Side-chain preferences of a minibinder against a cupin domain

The starting design was a helical minibinder of 68 residues that rested its C-terminal end against the strands and loops of a cupin type-2 domain-containing protein from a Dehalococcoidia bacterium. All structures and effects on binding described here came from computation, not from measurement.

Target sequence: MRIIRQPDVPKEEATNRAIFFGGRVFSQGFVDSNSSKFFNMAVVSFEKGARNKFHVHSSDQILYVTDGTGIVATEDQEHIVSSGTTIHVPAGEKHWHGATGNSEFAHITITSVGSTTEIL

Starting binder sequence: MAVMTLEQFKEWAKKNVHNEATAKEAVRELHGLLSQAQLRGLEKDVELTEANLKAAEELLDKYQQSRI

In silico complex, binder last:
Amino acid sequence: MRIIRQPDVPKEEATNRAIFFGGRVFSQGFVDSNSSKFFNMAVVSFEKGARNKFHVHSSDQILYVTDGTGIVATEDQEHIVSSGTTIHVPAGEKHWHGATGNSEFAHITITSVGSTTEIL
Amino acid sequence: MAVMTLEQFKEWAKKNVHNEATAKEAVRELHGLLSQAQLRGLEKDVELTEANLKAAEELLDKYQQSRI
């Protein structure tokens, strides 16, 4: 059994990854292929205006909003989302998400350890 | 891991690379092959291994991106 408090995990800068733009992005990893056969789990934090590009995952993704207000979008629709919201993104669904211009945005992300991401 | 063409490497990776940990191991092994090919002056092997290393690093990045 591993018990991990979020404040004990340093935020790592993810801003320079090709998928992100518009502002700074940080990640905190909790579970990955070193500790689980099945799950990646992290918290991702977006500064105001930061977002990712349209992309797909090869697995399903679960997002759970922990702080602030963000946008989650498919090709057809955009949704404003806030703390306490769960988003299920099926494998292969084209989407993006990030902070609004006026708010920080943080969420849990869960994928399979075998998942790959393709930027569109 | 042996020196492969890019096509052979892609087929090998389908069987052997399943997550971030196995992608990191593949990158590490290809760095070892590259060092040996450079030490021995094997120019074709260097060219092949550099191409495979680039492909392995791109694959590793895709797994890492899915983690966050």

The binder's third helix made most of the contacts, with its S66 hydrogen-bonding to target T111, S115, T116 and T117. A smaller patch, around the start of the second helix, met target S33 and V113. Each candidate was made from the best design so far and compared with it.

The first candidate carried the binder mutations N19H and Q64H. N19 had rested against target S33 and V113, while Q64 only grazed target R17. The pair was computed to be strongly unfavorable, and no reliable bound arrangement emerged. A histidine ring may have fitted poorly at either site.

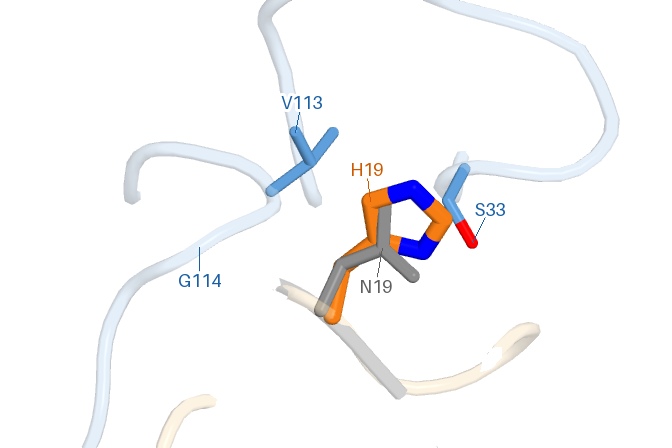
Binder mutation N19H near target S33, V113 and G114, with the old side chain in gray, the new one in orange and target residues in blue. Here and below, any dashes link polar atoms that lie close in one sampled model; a bond that most other predictions lack is treated as absent in the text.

H18S and Y63K replaced a loop histidine that brushed target V113 and G114 and a third-helix tyrosine that lay along target G114, S115 and T116. This change was computed to be highly unfavorable. The binder could not be placed with confidence, perhaps because a flexible lysine could not cover that target loop as a flat ring had.

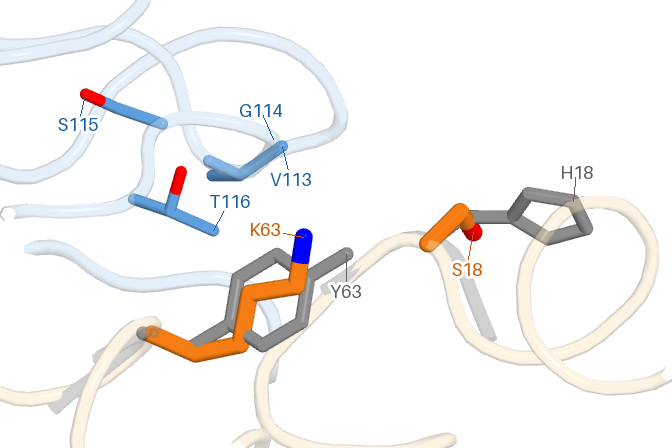
Y63K and H18S, laid onto the earlier design's pose, beside target residues V113 to T116.

D61E and Q64M both faced target R17, with which D61 had formed a salt bridge and a backbone hydrogen bond, and which Q64 scarcely reached. The computed effect was very unfavorable, leaving the binding mode uncertain. Glutamate preserved the charge, so its extra length or the accompanying methionine may have been responsible.

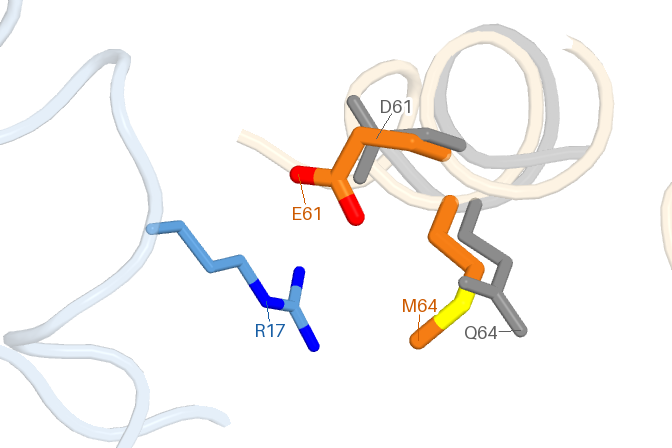
D61E and Q64M beside target R17.

Q64E altered the same lightly engaged glutamine, while Q65R replaced a residue that hydrogen-bonded to target R17 and lay against target R17, I19 and T117. Together they were computed to be strongly unfavorable. E64 gained a salt bridge with target R17, and R65 reached target I119 and the backbone of T117. However, position 65 lost target R17 and I19, and binder D61 lost its backbone hydrogen bond. The new arginine was plausibly repelled by the target's own.

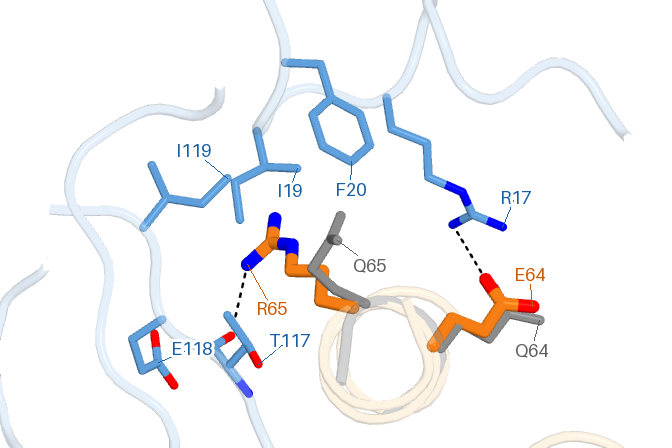
Q65R and Q64E among target R17, I19, T117 and I119.

The next candidate combined D61E, at the salt bridge to target R17, with I68Q, at the terminal residue that leaned on target F20 and S27. It was computed to be very unfavorable and yielded no dependable complex. A polar amide probably suited the phenylalanine less well than isoleucine did, although D61E could also have caused the loss.

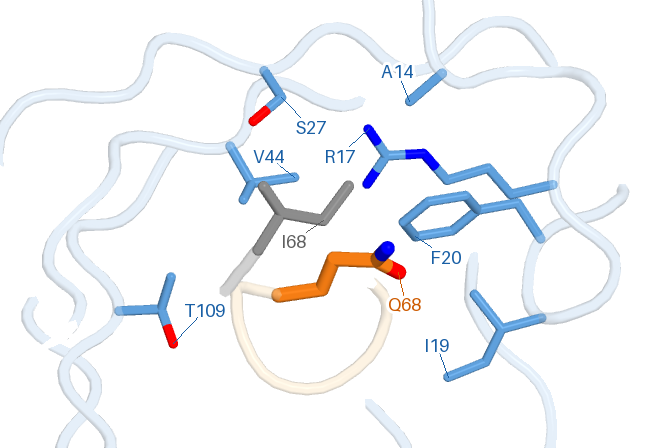
I68Q with surrounding target residues, including F20, S27 and V44.

In the second helix, E20Q changed a residue at the fringe of target S33 and V113; in the third, R67K changed one lying against target D32 and N40. The result was computed to be highly unfavorable. K67 kept both contacts and added a salt bridge with target D32, Q20 remained peripheral, and binder Y63 lost contact with target S115. These small shifts did not explain so large a decline.

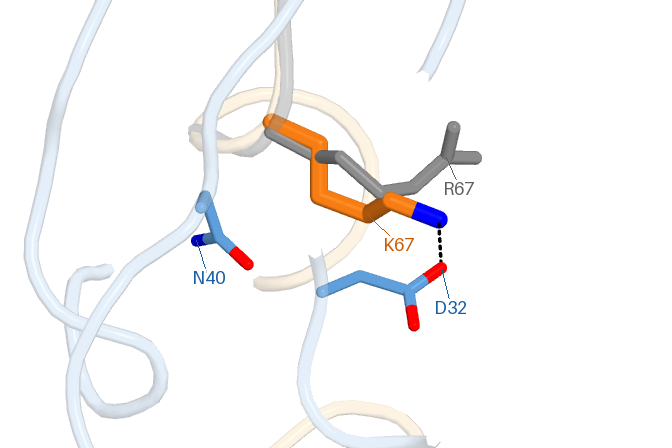
R67K beside target D32 and N40.

N19D and Q65A replaced the asparagine against target S33 and V113 and the glutamine against target R17, I19 and T117. This pair was computed to be unfavorable. D19 retained only target V113, and A65 only target T117. Binder A21 also lost its hydrogen bond to target S33, though binder I68 gained target V44. Alanine was probably too small to fill the site, but the loosening around S33 may have mattered too.

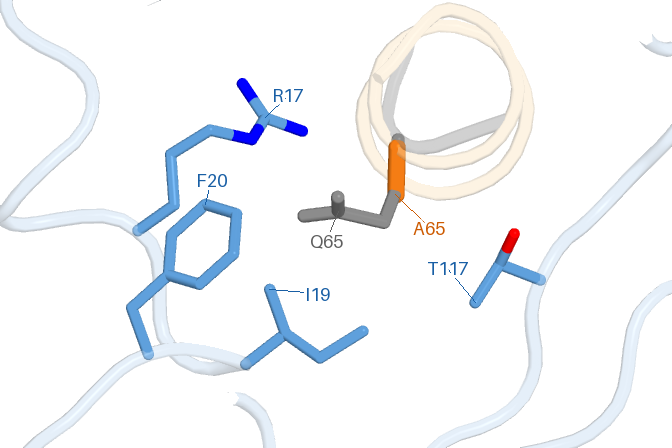
Q65A near target R17, I19, F20 and T117.

E20Q, at the edge of target S33 and V113, was then paired with Y63F, which removed the hydroxyl from the ring covering target G114 to T116. A strongly unfavorable effect was computed, with no trustworthy placement of the binder. The hydroxyl may have mattered, but its role could not be separated from that of the lost charge.

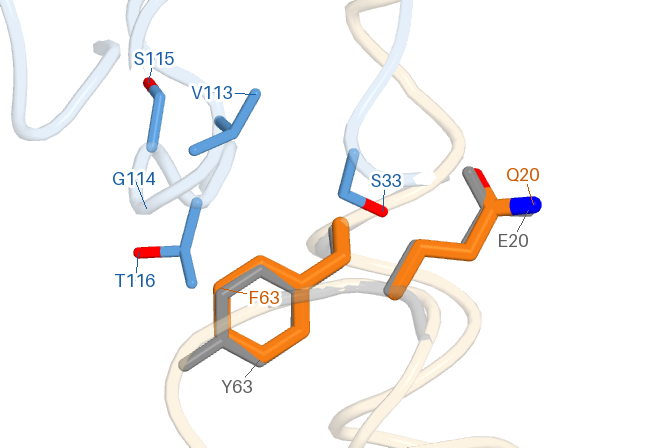
Y63F and E20Q, laid onto the earlier design's pose, near target S33 and V113 to T116.

Another candidate joined N19D, at the contact with target S33 and V113, to L39M, in a second-helix position that had no consistent target contact. It was computed to be very unfavorable, and its pose was unresolved. Either a charge against valine or disturbed packing within the binder could have contributed.

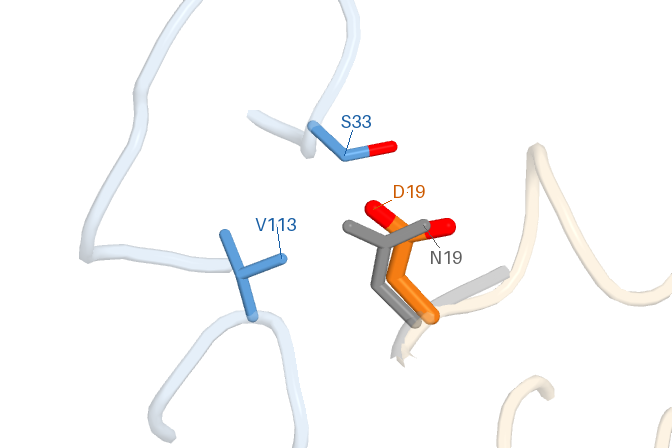
N19D beside target S33 and V113.

A21M and K62N came next. The backbone of A21 had hydrogen-bonded to target S33, while K62 lay against target T116, formed a salt bridge with target E118 and shared a backbone hydrogen bond with target T117. The computed effect was unfavorable. M21 merely skimmed target S33, and N62 kept target T116 and T117 but lost E118. Either missing polar interaction might have accounted for the decline.

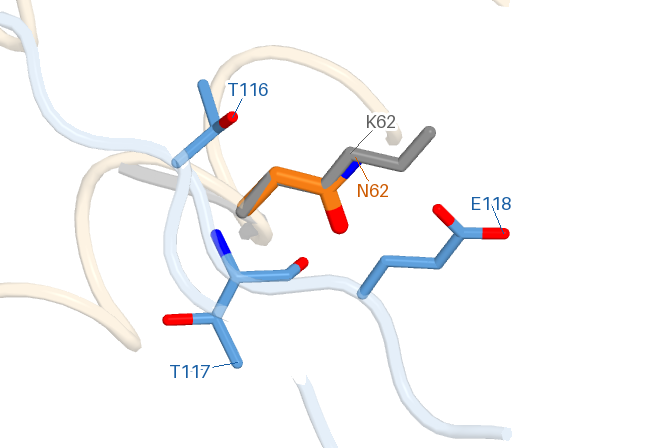
K62N alongside target T116, T117 and E118.

A21R and K62F placed bulky side chains at those same contacts with target S33 and T116 to E118. They were computed to be highly unfavorable. No convincing complex was predicted, so crowding remained only a possible explanation.

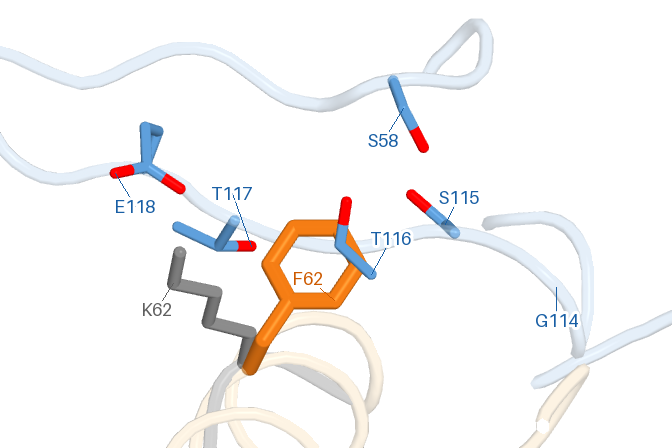
K62F, laid onto the earlier design's pose, near target S58 and G114 to E118.

Q64D changed the glutamine that grazed target R17, and R67A removed the long side chain against target D32 and N40. This combination was computed to be strongly unfavorable, with the binder's position left in doubt. Losing both packing and positive charge beside an aspartate was a plausible cause.

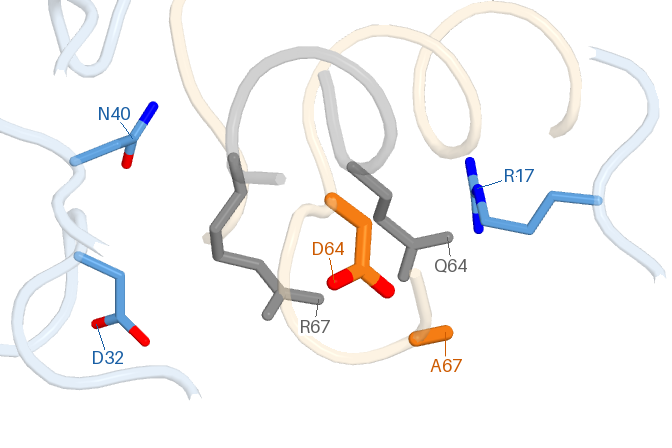
R67A and Q64D, laid onto the earlier design's pose, with target R17, D32 and N40.

E20Y added a ring at the margin of target S33 and V113, while Y63N removed the one lying along target G114 to T116. The computed outcome was very unfavorable, and no binding mode could be assigned. Asparagine probably offered that loop too little surface, although the new tyrosine could also have interfered.

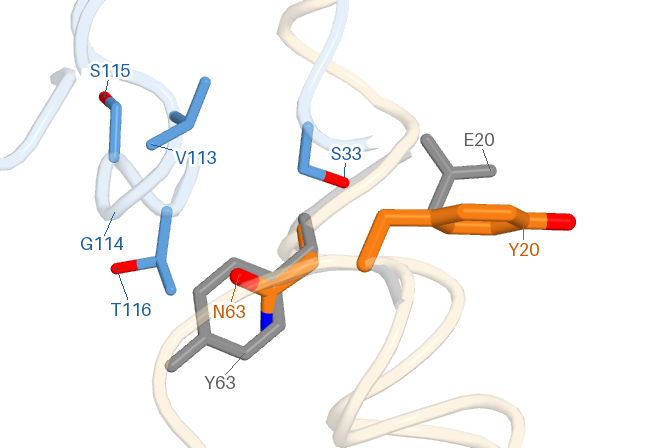
Y63N and E20Y, laid onto the earlier design's pose, near target S33 and V113 to T116.

A21Q and Q65L replaced the alanine bonded to target S33 and the glutamine against target R17, I19 and T117. The pair was computed to be favorable, and both mutations were carried forward in the new best design so far. L65 gave up the hydrogen bond to target R17 but kept the packing and extended it to target I119. Q21 bonded to target N34 instead of S33, and binder Q64 gained a hydrogen bond to target R17 as binder D61 lost its backbone one. Leucine likely suited the neighboring isoleucines better than a charged, polar or very small residue, though Q21 may have shared the credit.

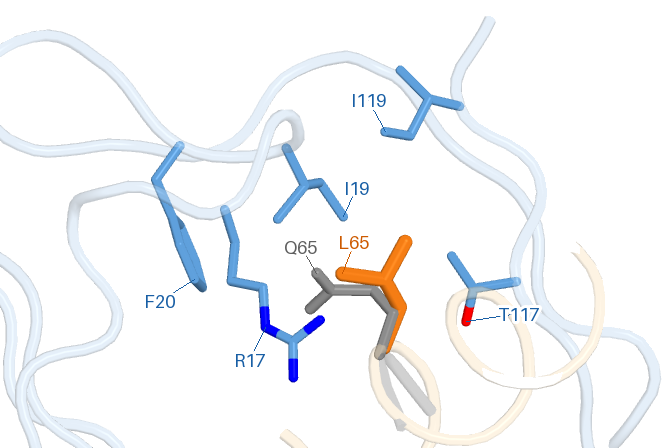
Q65L among target R17, I19, F20, T117 and I119.

On this background, K62T replaced the lysine that engaged target T116 to E118, and R67K replaced an arginine that now rested only on target N40. A favorable effect was computed, and both mutations were kept. T62 preserved the contact with target T116 and the backbone bond to T117 while losing E118. K67 lay against target D32 and N40 and formed a salt bridge with D32. Elsewhere, binder E20 came close to the like charge of target D32, and binder I68 left target S27. The new salt bridge may have helped, but it had also formed in the unfavorable pairing with E20Q, so any benefit apparently depended on context.

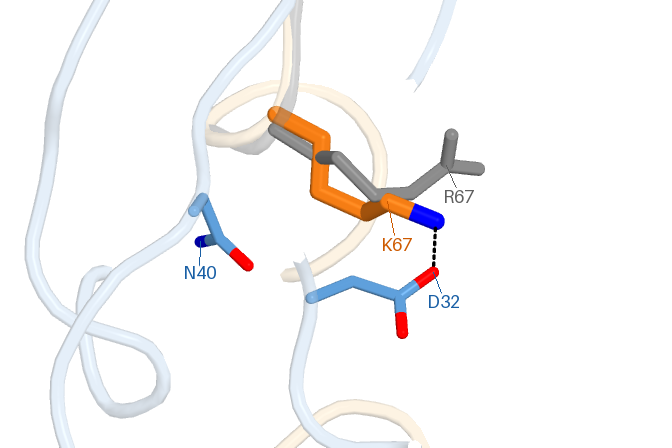
R67K facing target D32 and N40.

E20Q then neutralized the glutamate near target D32, and K67Y replaced the lysine engaging target D32 and N40. Against the best design so far, this was computed to be strongly unfavorable. Q20 only brushed target S33 and V113. Y67 spread over target G29, D32, N40 and A42 and hydrogen-bonded to the backbone of F30, but the salt bridge disappeared and binder Y63 lost target S115. Broader packing seemingly could not offset these losses, although E20Q may itself have been costly.

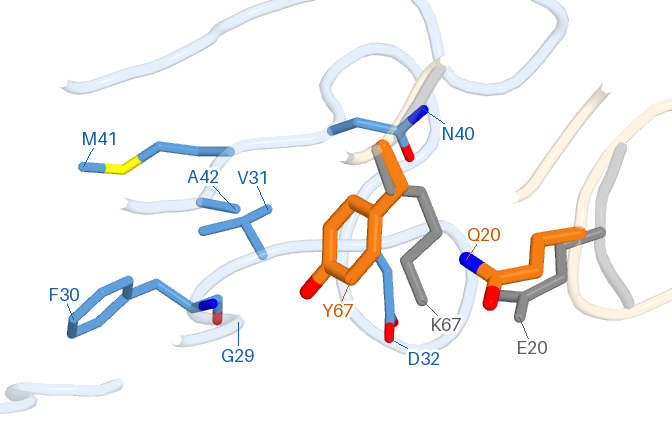
K67Y and E20Q with target residues including G29, F30, D32, N40 and A42.

The best design overall therefore carried A21Q, K62T, Q65L and R67K. It was computed to be favorable relative to the start, and its interface was predicted with confidence.

Final binder sequence: MAVMTLEQFKEWAKKNVHNEQTAKEAVRELHGLLSQAQLRGLEKDVELTEANLKAAEELLDTYQLSKI

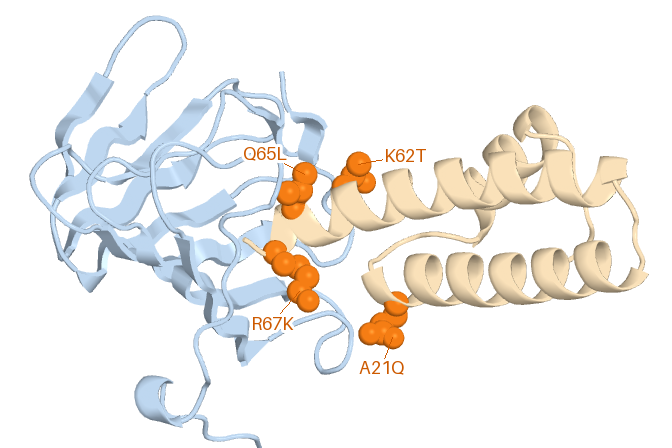
The whole final complex, with the target in pale blue, the binder in pale orange and side chains that differ from the start as orange spheres.

Taken together, the predictions favored an interface carried by binder positions 61 to 68, supported by N19 against target S33 and V113. Because mutations came in pairs, each individual preference remained an inference. The favored binder offered aspartate at 61 to target R17, tyrosine at 63 to the target's G114 to T116 loop, and leucine at 65 to target I19 and I119. It also placed lysine at 67 beside target D32 and a nonpolar residue at 68 against target F20. Threonine sufficed at 62, where the backbone bond to target T117 persisted without the salt bridge, and S66, never mutated, supplied a network of hydrogen bonds. The predictions disfavored candidates that replaced binder N19, E20 or Y63, lengthened D61, put arginine or alanine at 65, removed the positive charge at 67, or made position 68 polar.